Designing a minibinder against the ribosome maturation factor RimP

The surface that the binder covered on RimP, from a Marinimicrobia bacterium, comprised an exposed strand edge, a neighbouring helix, and loops bearing hydrophobic side chains. All structures and binding effects described here, however plausible, were computed rather than measured.

Target sequence: MDKLRQDIEQLLPDGVFLMDINEDPHRGMVRCFVDSEKSISLDQTSKIVKSIQHSGLLDKYYPDGALLEVTTLGILEPLTQPFQYRKNVGRKLNLTYNNKSYRKHIEAELVGFNDDILFLKNKNKGQFQLALENILQAKVIVQFN

Starting binder, 63 residues: QIIITEVPLDGKKLKLNKSAIKLVKELSKDAGDDEEAIRKIARKVVKKASEYGDVLISAWFRR

The predicted pose of the binder on its target:
Amino acid sequence: MDKLRQDIEQLLPDGVFLMDINEDPHRGMVRCFVDSEKSISLDQTSKIVKSIQHSGLLDKYYPDGALLEVTTLGILEPLTQPFQYRKNVGRKLNLTYNNKSYRKHIEAELVGFNDDILFLKNKNKGQFQLALENILQAKVIVQFN
Amino acid sequence: QIIITEVPLDGKKLKLNKSAIKLVKELSKDAGDDEEAIRKIARKVVKKASEYGDVLISAWFRR
Repeated sequence: MDKLRQDIEQLLPDGVFLMDINEDPHRGMVRCFVDSEKSISLDQTSKIVKSIQHSGLLDKYYPDGALLEVTTLGILEPLTQPFQYRKNVGRKLNLTYNNKSYRKHIEAELVGFNDDILFLKNKNKGQFQLALENILQAKVIVQFN
Repeated sequence: QIIITEVPLDGKKLKLNKSAIKLVKELSKDAGDDEEAIRKIARKVVKKASEYGDVLISAWFRR
């Protein structure tokens, strides 16, 4: 259960985090989702695969063989960690947050992130702030042109 | 509708993750069964996702 996750986490480069791990023991499949404040390259995911391969971890947990995938989360996945907010400064977010026991929804540009405070801007409210602890969900709005 | 799962980019095959497949599907809903139109949209999604640091997969298989 958490033993494989912990062993994989120890193999990750500095600044690269294991965001999730999906196992399918019946099919012999392990999928690791990683993220970092700096953009992750294909070379980095390949190095992580090689580190896991050379560590012998999959031989230990999957003696009959396994398919290992190391990938990013996906651009439509919610932000959960401070570093993910920092990497997305300058982008628009869809936010769901608590305000005085009310759940609210807003679109805003993330203009800064410091000390777990989102510094935000949009047309209706101008500049405003939200504390990370009040964020229920944050997703990047992908802009095409 | 045809579902695109891989896109060539810069001499490499990039496997689309769940978010990219969903985004291609949404953006191509008016393309019907025009495979080339859908692949064109998939290439745009992969390039945009790469700008956001996404759709990178490495795989290893032992057997």

Each round made replacements in the baseline, the best design up to that point.

In round 1, E51A/D54N was predicted to bind worse than the baseline. The binder's Glu51 had hydrogen-bonded through its backbone to the target's Arg91, while Asp54 had bonded to the target's Thr72 and the backbone of Gly74 and Ile75. The variant could not be placed reliably, leaving its contacts unknown.

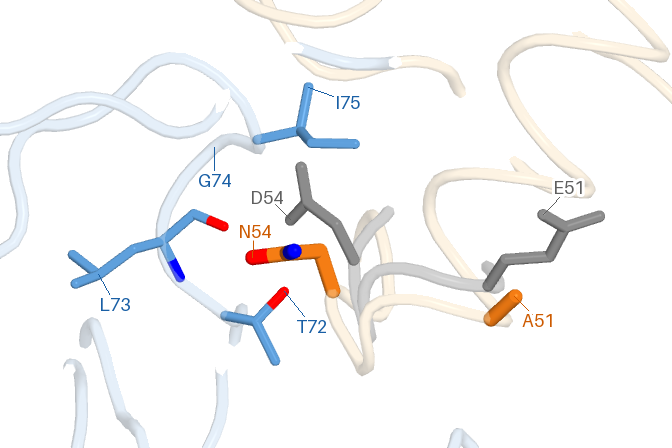
E51A/D54N near the target's Thr72, Gly74 and Ile75, with old side chains gray, new ones orange and target residues blue. Throughout, dashed lines are the polar contacts of just the one model drawn; the text follows the consensus of the predictions, so the two can differ.

Round 2 tested L27V/K48A, and predicted binding worsened. Both original side chains had lain against the target's Phe144, and Lys48 had also reached Val142 and Gln143. Shortening them may have uncovered this patch, although no dependable complex emerged.

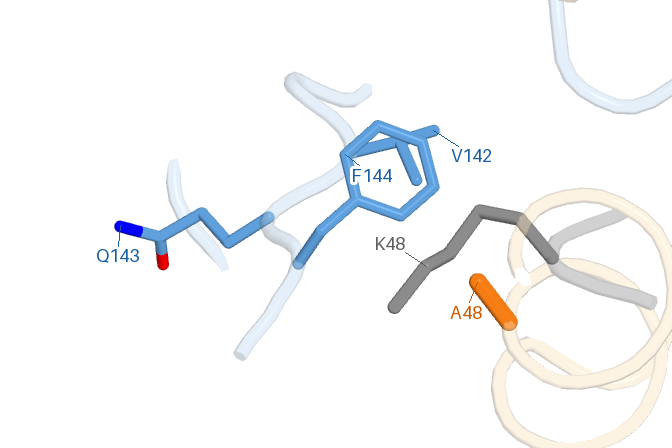
K48A beside the target's Val142, Gln143 and Phe144.

For modelled binding, D54G in round 3 was harmful. Again the binding position was uncertain, but this single replacement implicated the binder's Asp54 directly. A carboxylate readily accepts hydrogen bonds from backbone amides, and neither glycine nor neutral asparagine would be expected to grip the target's loop as well.

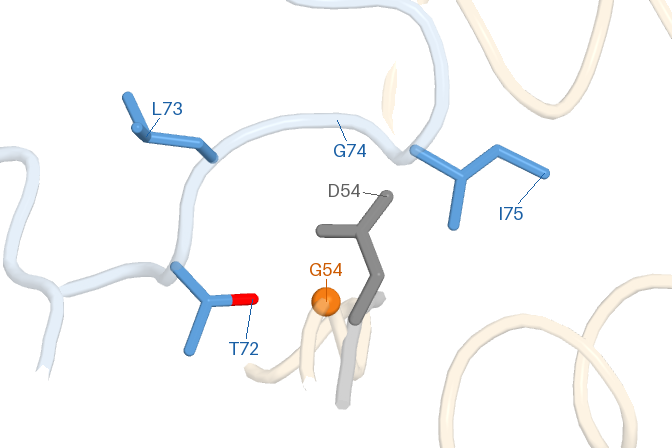
D54G beside the target's loop from Thr72 to Ile75.

Predicted binding strength for S19K/R62Q, in round 4, was far below the baseline. The binder's Ser19 had hydrogen-bonded to the backbone of the target's Leu76, and Arg62 had formed a salt bridge with the target's Asp59. Either loss could have mattered, and no trustworthy arrangement was found.

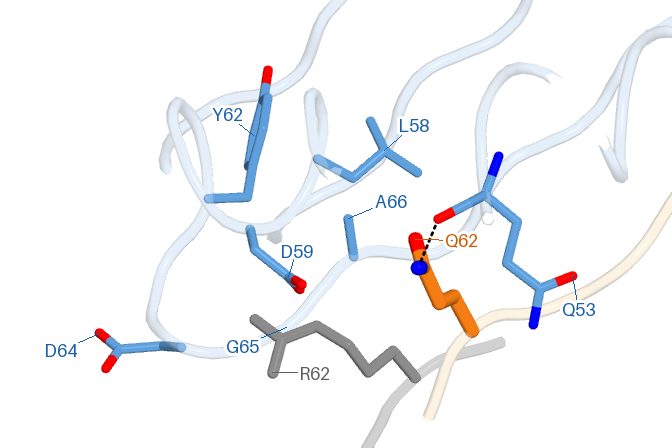
R62Q near the target's Leu58, Asp59 and Tyr62.

In round 5, L27Q/S58V showed improved predicted binding and became the baseline. Gln27 still rested on the target's Phe144. Val58 gave up serine's hydrogen bonds to the target's Thr45 and Ser46 but kept the packing on Val49 and backbone pairing with Val70. Valine favors strands and may have suited this partly hydrophobic site, though neither replacement was tested alone. The binder's Leu14 also gained contact with the target's Leu42.

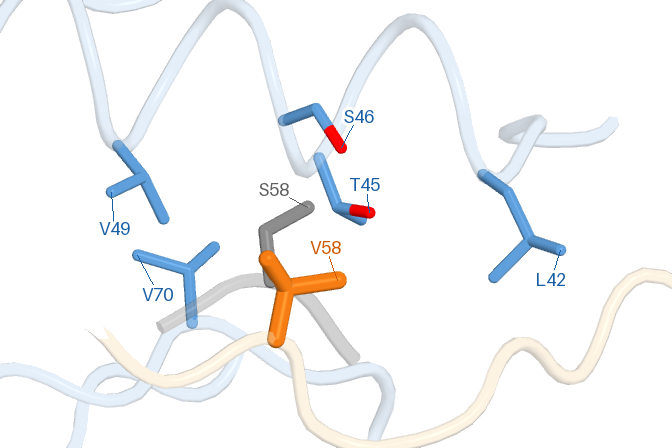
S58V among the target's Leu42, Thr45, Ser46, Val49 and Val70.

Against this new baseline, L14Y/A49F was computed to be worse in round 6. Phe49 reached the target's Ile75, Leu76 and Val142, where alanine had only grazed Ile75. However, Tyr14 lost hold of the target's Leu42, and the binder's Ser19 lost its bond to Leu76. These losses may have outweighed the added packing.

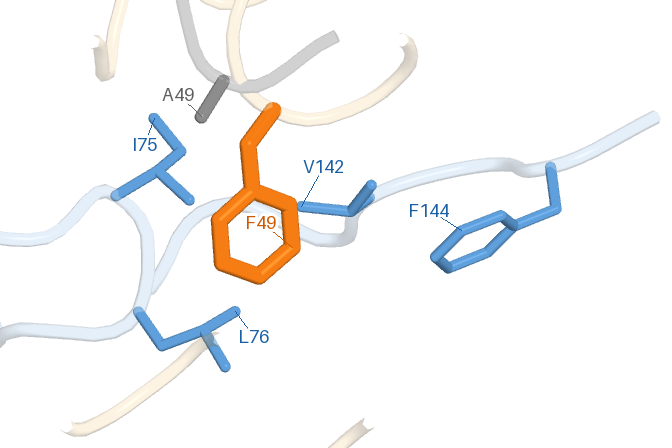
A49F facing the target's Ile75, Leu76, Val142 and Phe144.

With K15G/K44W in round 7, predicted binding worsened sharply. Trp44 packed on the target's Phe144, but Gly15 gave up the salt bridge to the target's Glu69. Glycine also tends to destabilize strands, a cost that relief from repulsion by the target's Arg31 may not have repaid.

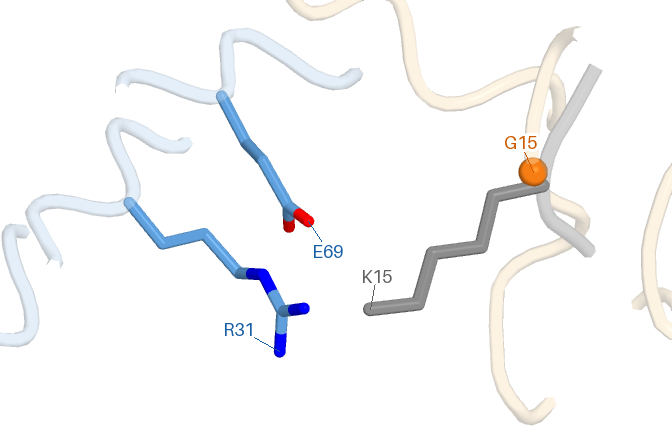
K15G opposite the target's Arg31 and Glu69.

K48M/E51G, in round 8, was detrimental to modelled binding. Met48 added packing on the target's Ile75 and Val142 but lost lysine's hydrogen bond to the Gln143 backbone. Gly51 kept the backbone bond to the target's Arg91, yet may have loosened the binder's second helix.

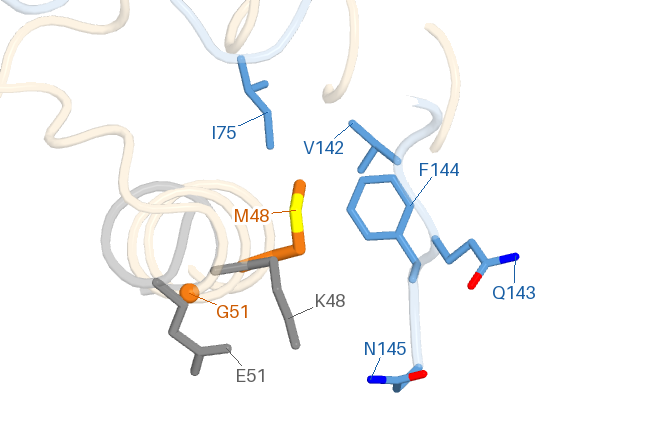
K48M/E51G near the target's Ile75, Val142, Gln143 and Phe144.

In round 9, G53T/A59I had a much lower predicted affinity than the baseline and no reliable placement. The binder's Gly53 had only brushed the target's Ser39, Ile40 and Thr72, and Ala59 the strand from Leu67 to Glu69. Larger, branched side chains may have crowded the interface or strained the binder's loop.

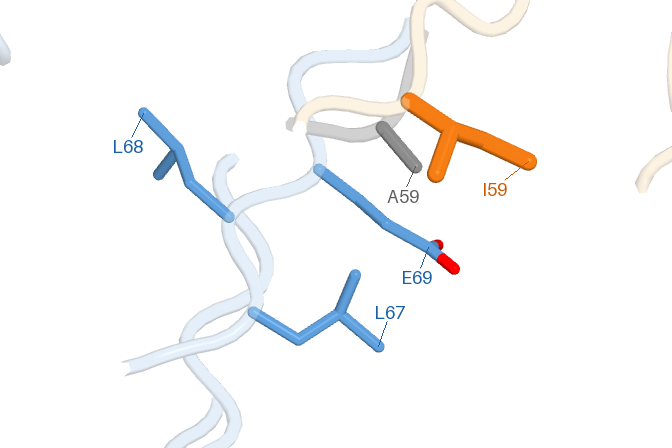
A59I alongside the target's Leu67, Leu68 and Glu69.

The A49L variant of round 10 was improved in predicted binding and was carried forward. Leu49 packed on the target's Ile75 and Val142, apparently filling space that alanine had left empty. The gain came despite the loss of the bond from the binder's Lys48 to Gln143. Leucine may have fitted more easily than the rigid phenylalanine, although that residue had been tested only alongside L14Y.

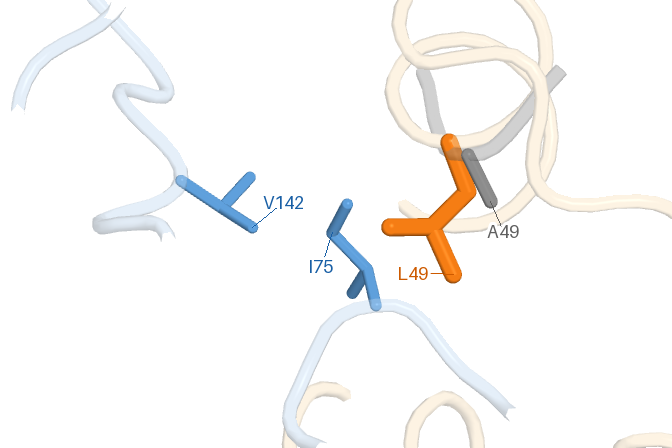
A49L facing the target's Ile75 and Val142.

In round 11, F61H was computed to be about equivalent to the baseline, which was retained. Histidine lay on the target's Leu67 as phenylalanine had, suggesting that this site tolerated a more polar ring.

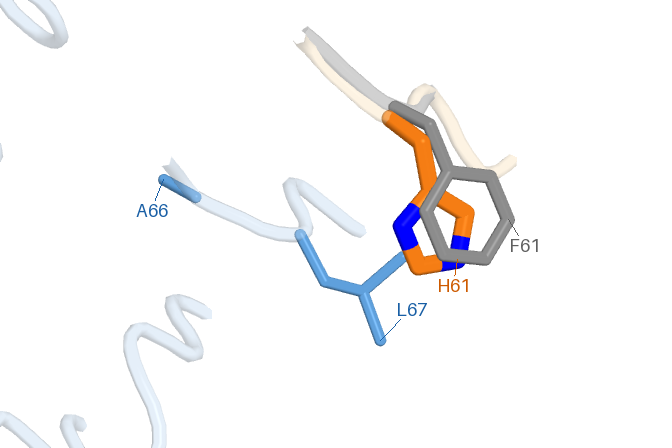
F61H beside the target's Ala66 and Leu67.

Round 12 brought Q27F/V58Q, and predicted binding fell steeply. Phe27 maintained contact with the target's Phe144. Gln58 touched the target's Glu69 and hydrogen-bonded to Thr71, but the backbone pairing with Val70 disappeared. The new side-chain bond was probably a poor exchange for pairing between strands.

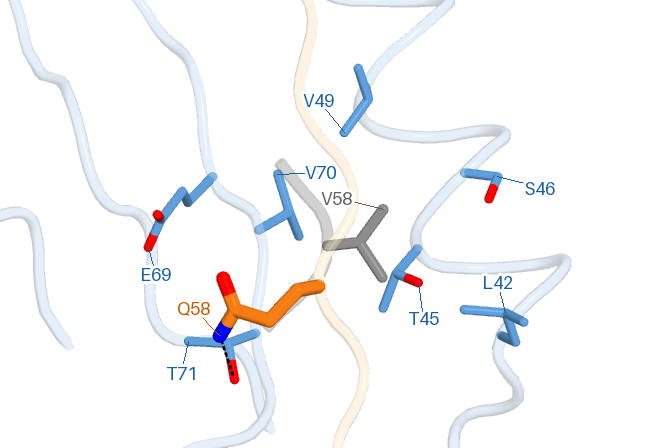
V58Q near the target's Val49, Glu69, Val70 and Thr71.

For modelled binding, L23M/R63Y in round 13 was unfavorable. Met23 added the target's Ile75 and Val142 to leucine's contacts with Leu76 and Phe144. Tyr63 only skimmed the target's Gly65, on which arginine had packed. These contacts did not clearly explain the decline.

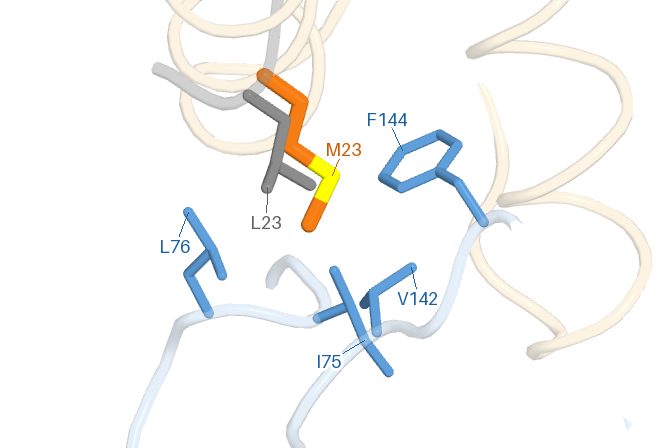
L23M among the target's Ile75, Leu76, Val142 and Phe144.

Binding of S19T/R63Y, in round 14, was predicted to be far weaker than the baseline. Tyr63 now packed on the target's Leu58, Asp59 and Gly65. Thr19 still touched the target's Leu76 but lost serine's contact with Gly74 and its bonds to the Ile75 and Leu76 backbone. Position 19 may have had little room for anything larger than serine, although R63Y could have shared the blame.

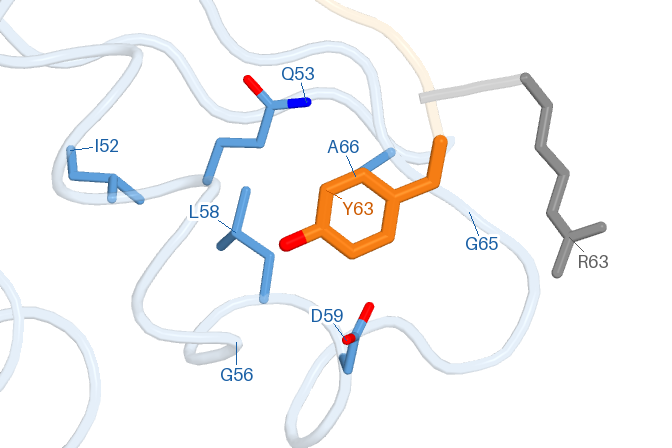
R63Y near the target's Leu58, Asp59 and Gly65.

In round 15, K48E/G53A was severely impaired in predicted binding. Glu48 stayed against the target's Phe144 and Ala53 met Ser39, while the binder's Leu49 lost contact with Val142. The charge reversal may have been costly, or the loop may have needed a backbone conformation favored by glycine.

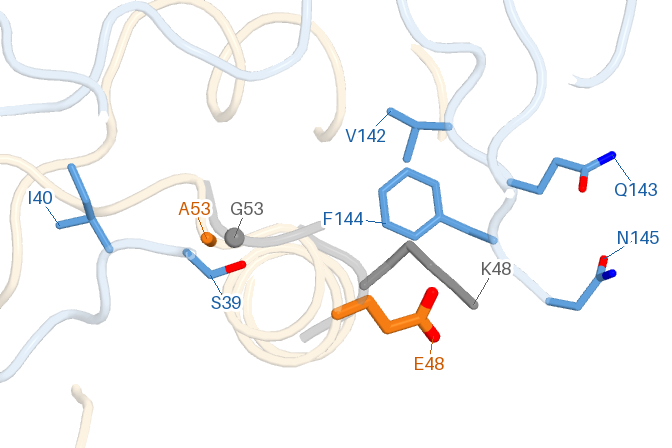
K48E/G53A with the target's Ser39, Ile40, Val142 and Phe144.

Compared with the baseline, D10E/V55P was predicted to be better in round 16 and was kept. Position 10 made no lasting target contact with either residue. Pro55 lost valine's backbone hydrogen bond to the target's Thr72, but added Ile40 to its packing on Ser41, Leu42 and Thr72. Proline may have stiffened the loop in a useful shape, though its effect was not isolated.

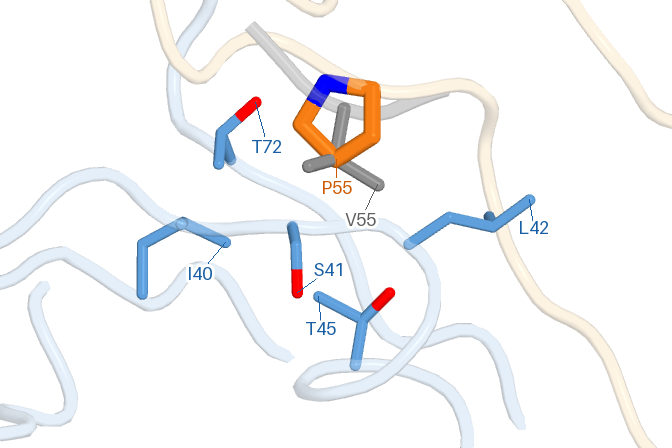
V55P against the target's Ile40, Ser41, Leu42 and Thr72.

The best design overall carried D10E/L27Q/A49L/V55P/S58V. It was predicted to bind far better than the starting design, with a confidently modelled interface.

Final binder: QIIITEVPLEGKKLKLNKSAIKLVKEQSKDAGDDEEAIRKIARKVVKKLSEYGDPLIVAWFRR

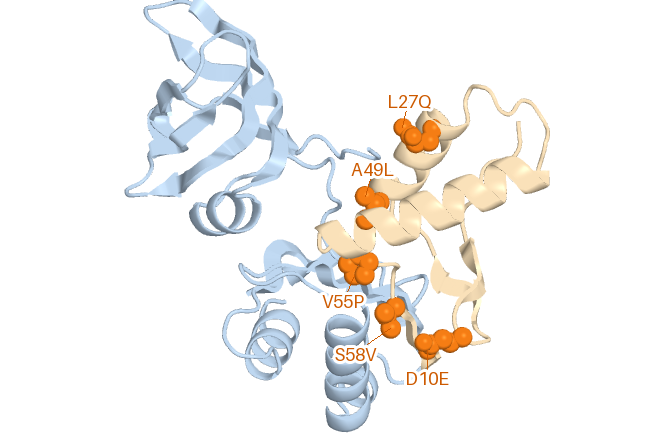
The whole final complex, with the target pale blue, the binder pale orange and side chains that differ from the start as orange spheres.

The predictions favored a binder that paired with the target's strand and covered the hydrophobic surfaces on either side. The binder's Val58, Trp60 and Arg62 bonded through their backbones to the target's Val70, Leu68 and Ala66, with compact valine and broad tryptophan also packing on the target's helix. Nonpolar Leu23 and Leu49 and aromatic Tyr52 covered the target's patch of Ile75, Leu76, Val142 and Phe144, while Leu14 and Pro55 met its Leu42. Among polar residues, the predictions favored aspartate at binder position 54 and serine at 19 for bonding to the target's loop, and positive charges at 15 and 62 opposite its Glu69 and Asp59. Position 61 accepted either ring tested.

The replacements to avoid, by these predictions, were those that removed the polar anchors, broke the strand pairing, enlarged the binder's Gly53, exchanged its Lys48 or put tyrosine at 63. Most were tested only in pairs, so the firmest lessons were to keep Asp54 and to fill position 49 with leucine.